# Mutating a nanobody against a FlbD family protein

Target, a flagellar FlbD family protein from Exiguobacterium (possibly one domain): MITLTTLRETPLVLNAILIEAVRSTPDTTIQLVGGQTYVVKETLEEVKDATIDFYRQVGLTGLNSARRLEDGRRKEEE

Starting nanobody: QVQLVESGGGLVQAGGSLRLSCAASGRLDNELFMGWFRQAPGKEREFVAVVFILAGRPDYAHSVKGRFTISRDNAKNTVYLQMNSLKPEDTAVYYCAVELDDEDGELIMYWGQGTQVTVSS

Predicted starting complex, target first:
């Protein structure tokens, strides 16, 4: 999961695997698989960086469990 | 600019196995992951399995964990989905996907045309 910020300054939590497109025109727009669209305050580069960081964390879940459990999840729940 | 070609779908009895292949070609310099999604009639497209390119570690939807195995041949830019212990609820069009940082600096997922998997009871 990655946490972003809506234009109304509220948190938005997304499953990064479901991100189909991230574009800037000029607001950063995120399209999910299934058609949902969100506009966020983060820049295109900030969203990409958060997504890449998430992919690295998921890739290390079997090797480094301490980070994943800060939010209470177990490996088997992925 | 990116092309994905799926193969290996078909009709199989419940409890059977199929192996899907997806060959990727074109400009793949900045791949983030390759994976499989599926869409059953009247339902939304759902995640099945993924391999993250940088980490090489797979991840799976809960409904397929233990039955499906994703793997990748880096030399061929091909991802495979081994589907064992198939159930009728696995019936769907299976889509290969790759997500990459494209030429315009945007994050974009590219899709194959899909391959039909039908599991009869």

Numbering is sequential, not by an antibody scheme. In the starting model, the nanobody's CDR3 runs along the target's Glu20–Arg23 strand and reaches helical Lys48. CDR1 and CDR2 cover the area around target Ile17, Ile52, Tyr55 and Val58, while the framework meets target Val33.

All structures and outcomes here come from computed predictions, with no affinity measured. Each mutant is compared with the parent sequence, the best design so far.

## Leu32Ile

Q: What does Leu32Ile do in CDR1?

A: It is expected to reduce affinity. Leucine touches target Ile52 and Tyr55, isoleucine only Tyr55, and binder Glu99 loses its hydrogen bond to that tyrosine. Branching nearer the backbone may limit reach.

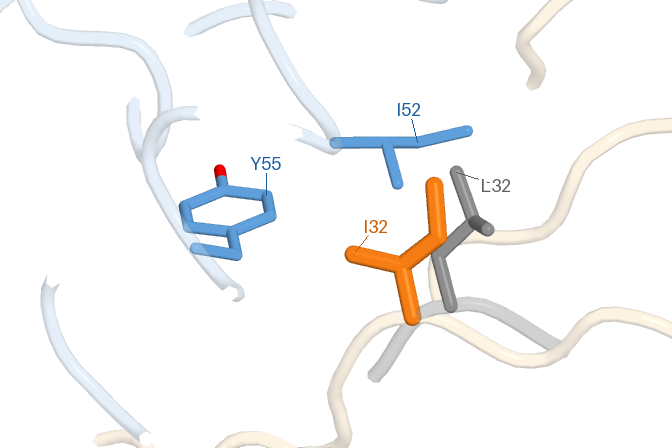
Leu32Ile, old side chain gray and new orange, with target Ile52 and Tyr55 in blue. Throughout, dashed lines are the polar contacts of just the one model drawn; the discussion ignores those that don't recur across predictions.

## Ile108Tyr

Q: How does Ile108Tyr fare in CDR3?

A: The mutant is expected to be a weaker binder. Tyrosine keeps isoleucine's contact with target Ala21 and adds a hydrogen bond to Arg23, while binder Asp59 leaves target Val58. These changes do not clearly explain the decline.

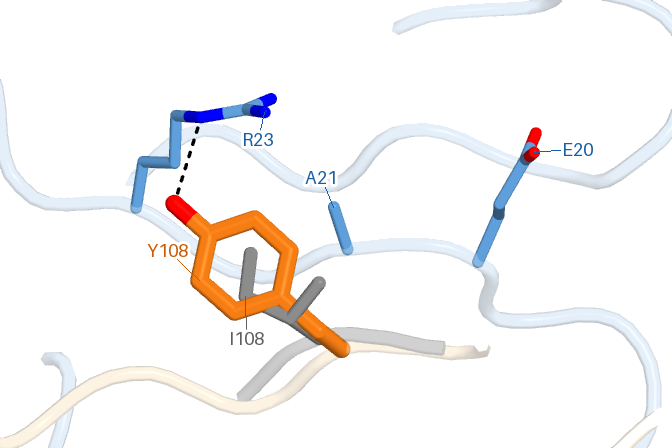
Ile108Tyr with target Glu20, Ala21 and Arg23.

## Phe33Val + Gly105Glu

Q: What follows from Phe33Val + Gly105Glu, in CDR1 and CDR3?

A: Affinity is expected to fall. In the parent sequence, Phe33 rests on target Tyr55 and Gly105's backbone hydrogen-bonds to target Lys48. The mutant cannot be placed reliably, and either mutation could be responsible.

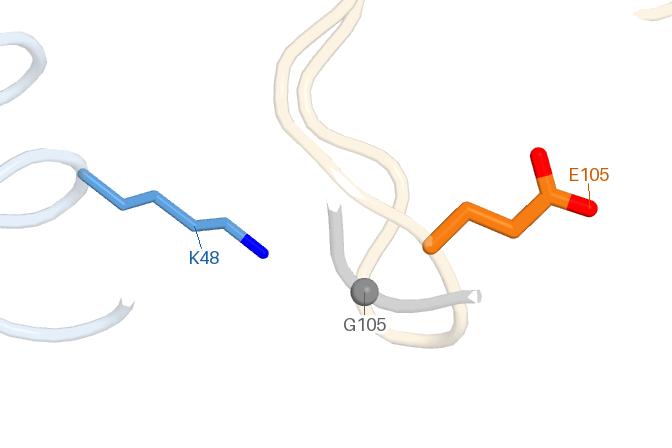
Gly105Glu with target Lys48.

## Glu99His + Leu107Asp

Q: What about Glu99His + Leu107Asp, both in CDR3?

A: We expect a much weaker binder. Glu99 hydrogen-bonds to target Tyr55; Leu107 pairs backbones with target Val22 and nestles against Val22, Lys48 and Thr51. No dependable pose remains. Burying aspartate could be costly, but the mutations are not separated.

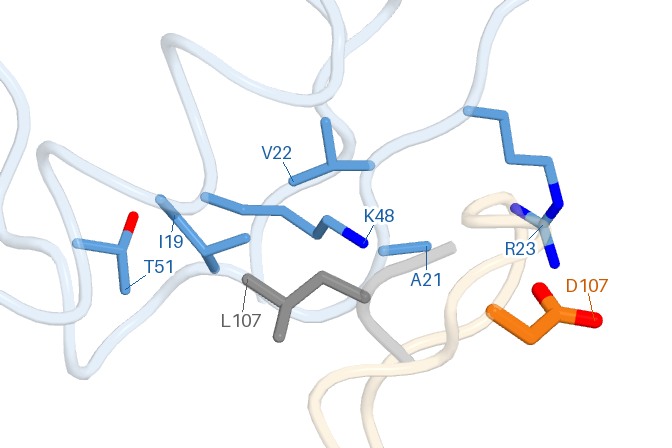
Leu107Asp overlaid on the parent's pose, near target Ile19, Val22, Lys48 and Thr51.

## Asp59Glu + Leu107His

Q: And Asp59Glu + Leu107His, in CDR2 and CDR3?

A: This pair is expected to reduce affinity sharply. It lengthens the acid touching target Val58 and puts a polar ring where leucine meets target Val22. The binding mode becomes uncertain, with neither mutation's share known.

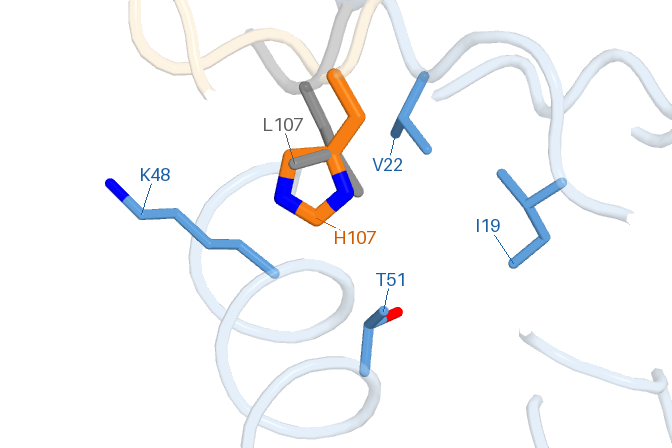
Leu107His with target Ile19, Val22, Lys48 and Thr51.

## Arg57Lys

Q: Does Arg57Lys matter in CDR2?

A: Predicted affinity is about unchanged, so Arg57 stays. Lysine still touches target Gly59 but lacks arginine's hydrogen bond to the target's Val58 backbone, which therefore seems dispensable.

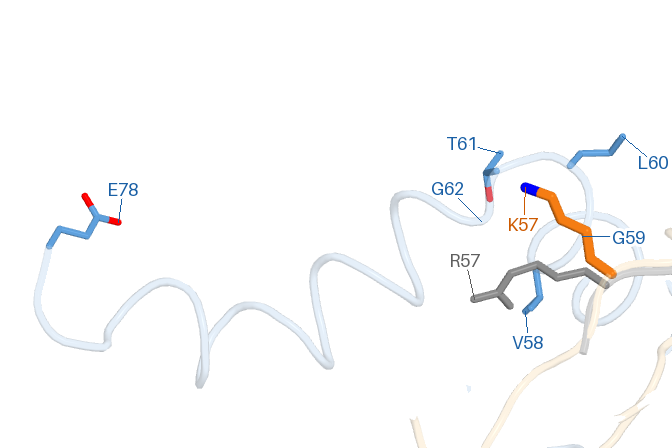
Arg57Lys near target Val58, Gly59 and Leu60.

## Phe52Tyr

Q: What does Phe52Tyr do in CDR2?

A: It is expected to weaken binding. Both rings contact target Ile17, Tyr55 and Val58, but binder Arg57 and Ile108 lose packing contacts. The hydroxyl may be awkward in this largely nonpolar patch.

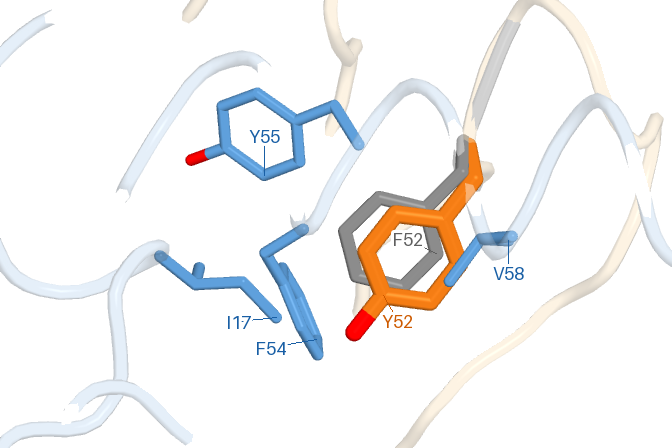
Phe52Tyr, the old binder overlaid on the new pose, with target Ile17, Phe54, Tyr55 and Val58.

## Phe33Ile

Q: How does Phe33Ile compare in CDR1?

A: Affinity is expected to hold steady, and Phe33 is retained. Isoleucine keeps target Tyr55 and adds Ile17, though binder Asp59 and Met109 lose packing contacts. An aromatic ring appears optional here.

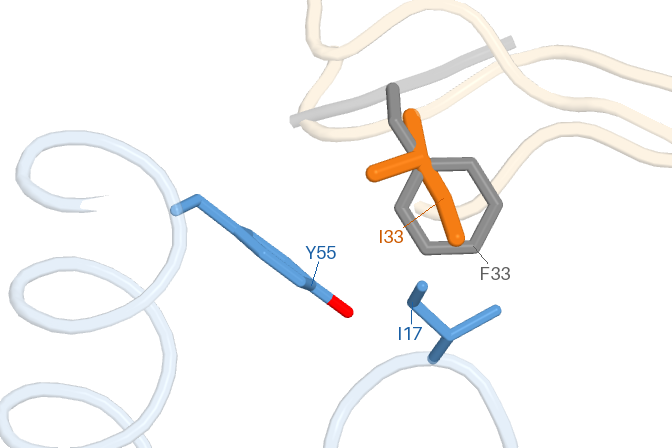
Phe33Ile with target Ile17 and Tyr55.

## Leu107Ala

Q: What happens with Leu107Ala in CDR3?

A: A far weaker binder is expected, and its placement is unreliable. Alanine could still pair backbones with target Val22, so the likely loss is leucine's nonpolar bulk between the target's strand and helix.

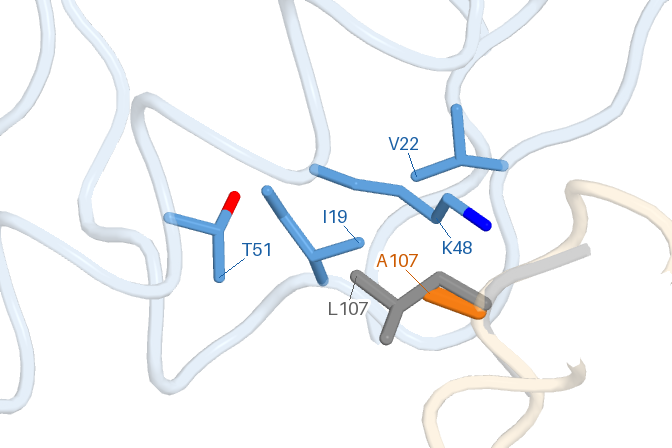
Leu107Ala overlaid on the parent's pose, with target Ile19, Val22, Lys48 and Thr51.

## Leu32Tyr

Q: What does Leu32Tyr bring to CDR1?

A: It is expected to enhance affinity and joins the parent sequence. Like leucine, tyrosine contacts target Ile52 and Tyr55, perhaps covering them better. Binder Leu54 now reaches target Ile52, and binder Glu106 hydrogen-bonds to the target's Ser24 backbone, although Leu107 leaves target Thr51.

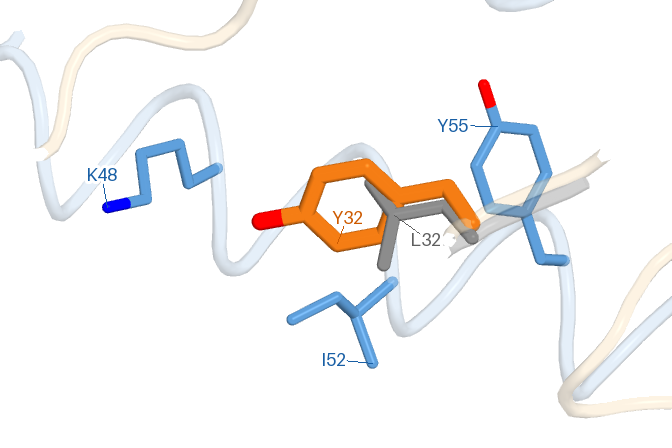
Leu32Tyr with target Lys48, Ile52 and Tyr55.

## Pro58Thr

Q: Does Pro58Thr matter in CDR2?

A: Little change in affinity is expected, and proline stays. Neither residue steadily touches the target, which may explain the tolerance, although binder Leu54 slips off target Ile52.

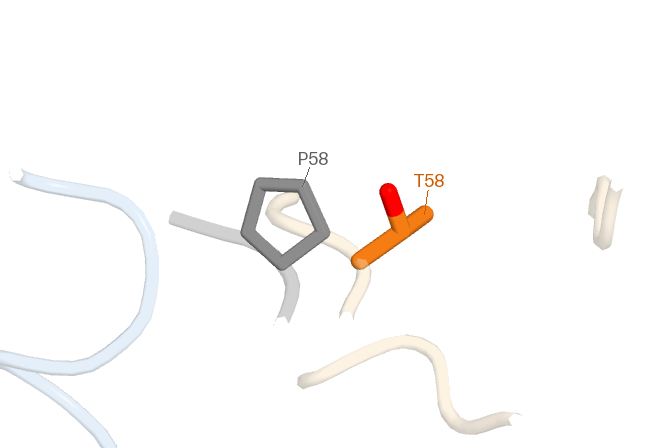
Pro58Thr, with no target residue close enough to draw.

## Leu107Asn

Q: How does Leu107Asn fare in CDR3?

A: It is expected to reduce affinity greatly. Leucine's contacts with target Val22 and Lys48 give way to an uncertain pose. Asparagine is similar in size but polar, so, taken with alanine, it suggests a need for both bulk and hydrophobicity.

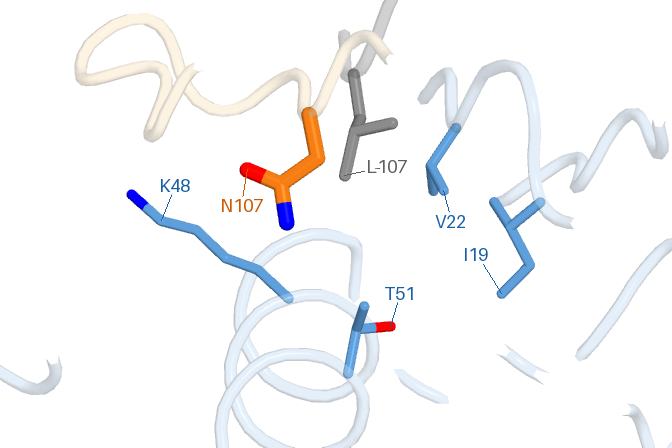
Leu107Asn with target Ile19, Val22, Lys48 and Thr51.

## Glu31Ile + Leu54Glu

Q: What follows from Glu31Ile + Leu54Glu, in CDR1 and CDR2?

A: The mutant is expected to be a stronger binder, and both mutations carry forward. Binder position 31 has no steady contact before or after. Position 54 trades packing on target Ile52 for a salt bridge with target Arg56. That pairing may help, but neither mutation is tested alone.

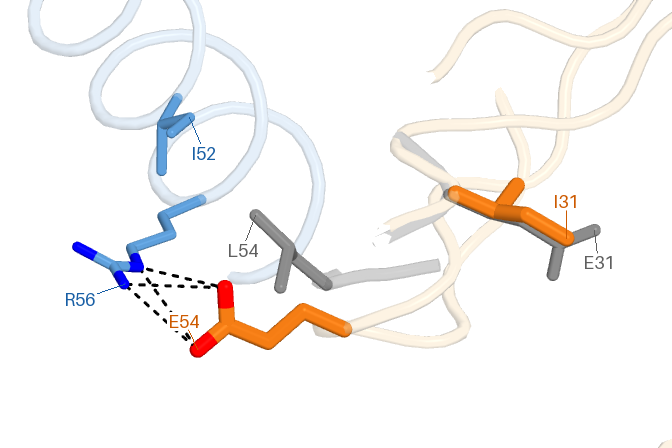
Glu31Ile + Leu54Glu with target Ile52 and Arg56.

## Glu99Gln

Q: What does Glu99Gln do in CDR3?

A: Predicted affinity rises, making this the parent sequence. Glutamine keeps the hydrogen bond to target Tyr55, packs against it, and bonds to the target's backbone at Ala16 and Ile19. Binder Leu107 also reaches Ile19. An amide can donate hydrogen bonds where a carboxylate only accepts, which plausibly suits this spot.

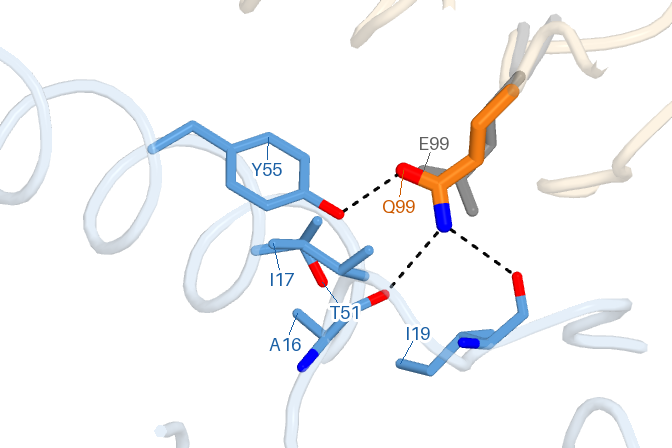
Glu99Gln with target Ala16, Ile19 and Tyr55.

## Gln99Arg

Q: And Gln99Arg at the same position?

A: It is expected to be a much weaker binder. Arginine keeps target Ile19 and Tyr55 but loses Ala16. Binder Leu107 comes off target Ile19 and Lys48, and Glu106 off target Ser24. The long, charged side chain probably disturbs how CDR3 sits.

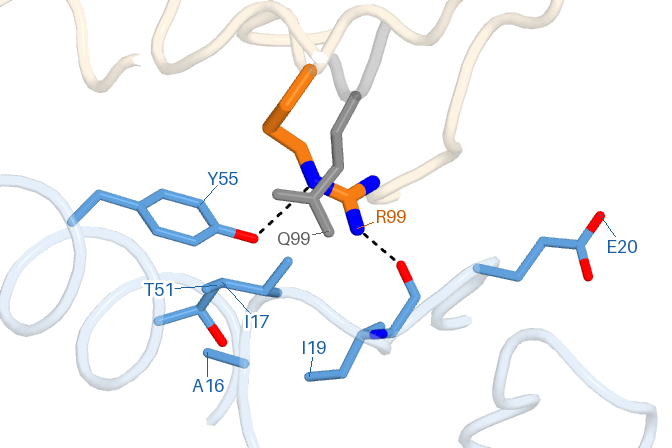
Gln99Arg with target Ala16, Ile19, Glu20 and Tyr55.

## Gly105Leu

Q: How does Gly105Leu compare in CDR3?

A: Lower affinity is expected. Glycine's backbone hydrogen bond to target Lys48 disappears, and leucine only grazes target Val22, Arg23, Leu44 and Lys48. The loop may need glycine's conformational freedom.

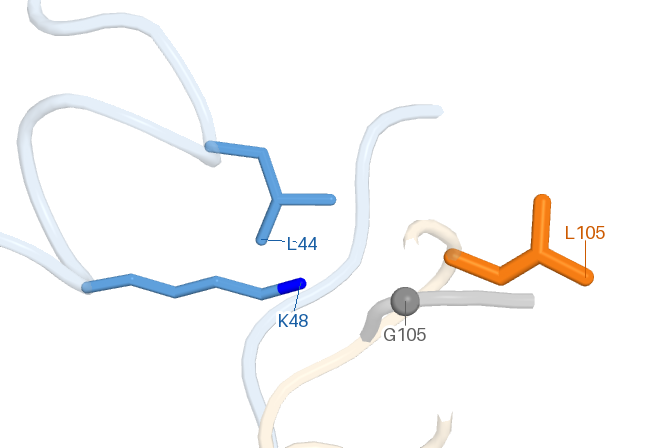
Gly105Leu with target Leu44 and Lys48.

## Gly105Ile

Q: What about Gly105Ile?

A: This mutation is expected to reduce affinity substantially. Isoleucine also forfeits the bond to target Lys48 and merely brushes Val22. Binder Tyr32 and Asp101 gain packing, but Leu107 leaves target Ile19 and Lys48. Branching beside the backbone may constrain the loop further.

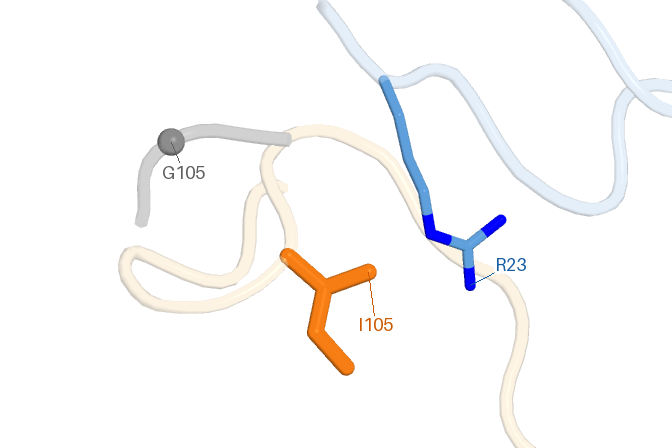
Gly105Ile, the old binder overlaid on the new pose, with target Arg23.

## Ala55Thr

Q: What does Ala55Thr do in CDR2?

A: It is expected to enhance affinity and is kept. Alanine rests on target Gly59, whereas threonine only skims target Tyr55 and Arg56. Binder Glu54 packs more consistently against Arg56, and binder Arg57 reaches target Leu60, so the benefit may be indirect.

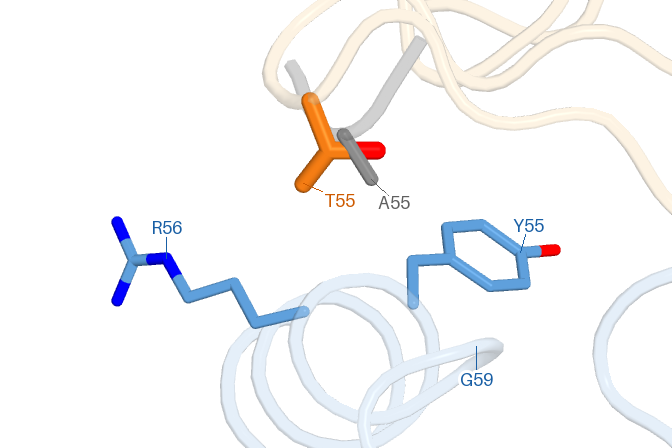
Ala55Thr with target Tyr55, Arg56 and Gly59.

## What this target wants

The best design carries Glu31Ile + Leu32Tyr + Leu54Glu + Ala55Thr + Glu99Gln. Its interface is confidently modelled, and it is expected to be a far stronger binder than the start.

Final sequence: QVQLVESGGGLVQAGGSLRLSCAASGRLDNIYFMGWFRQAPGKEREFVAVVFIETGRPDYAHSVKGRFTISRDNAKNTVYLQMNSLKPEDTAVYYCAVQLDDEDGELIMYWGQGTQVTVSS

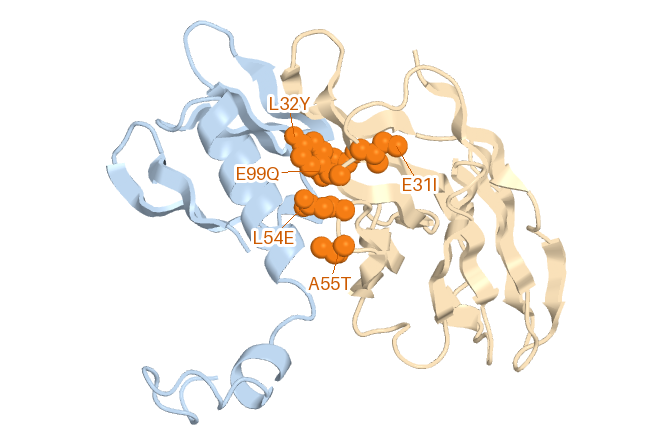
The final complex, target pale blue and binder pale orange, with side chains that differ from the start as orange spheres.

Along the target's strand, the predictions favor a CDR3 that pairs backbones with target Glu20 and Val22 through binder Met109 and Leu107. Position 107 calls for leucine's nonpolar bulk, 105 for glycine, and 99 for a neutral amide that reaches the target's backbone and Tyr55.

Around target Tyr55, they favor tyrosine at binder position 32, phenylalanine at 52, and phenylalanine or isoleucine at 33. Binder Glu54, Asp101 and Glu106 meet target Arg56, Lys48 and Arg23, respectively, though no mutant isolates those salt bridges. Threonine is preferred to alanine at binder position 55.

The predictions argue against small or polar residues at binder position 107, bulky ones at 105, arginine at 99, isoleucine at 32, and tyrosine at 52 or 108.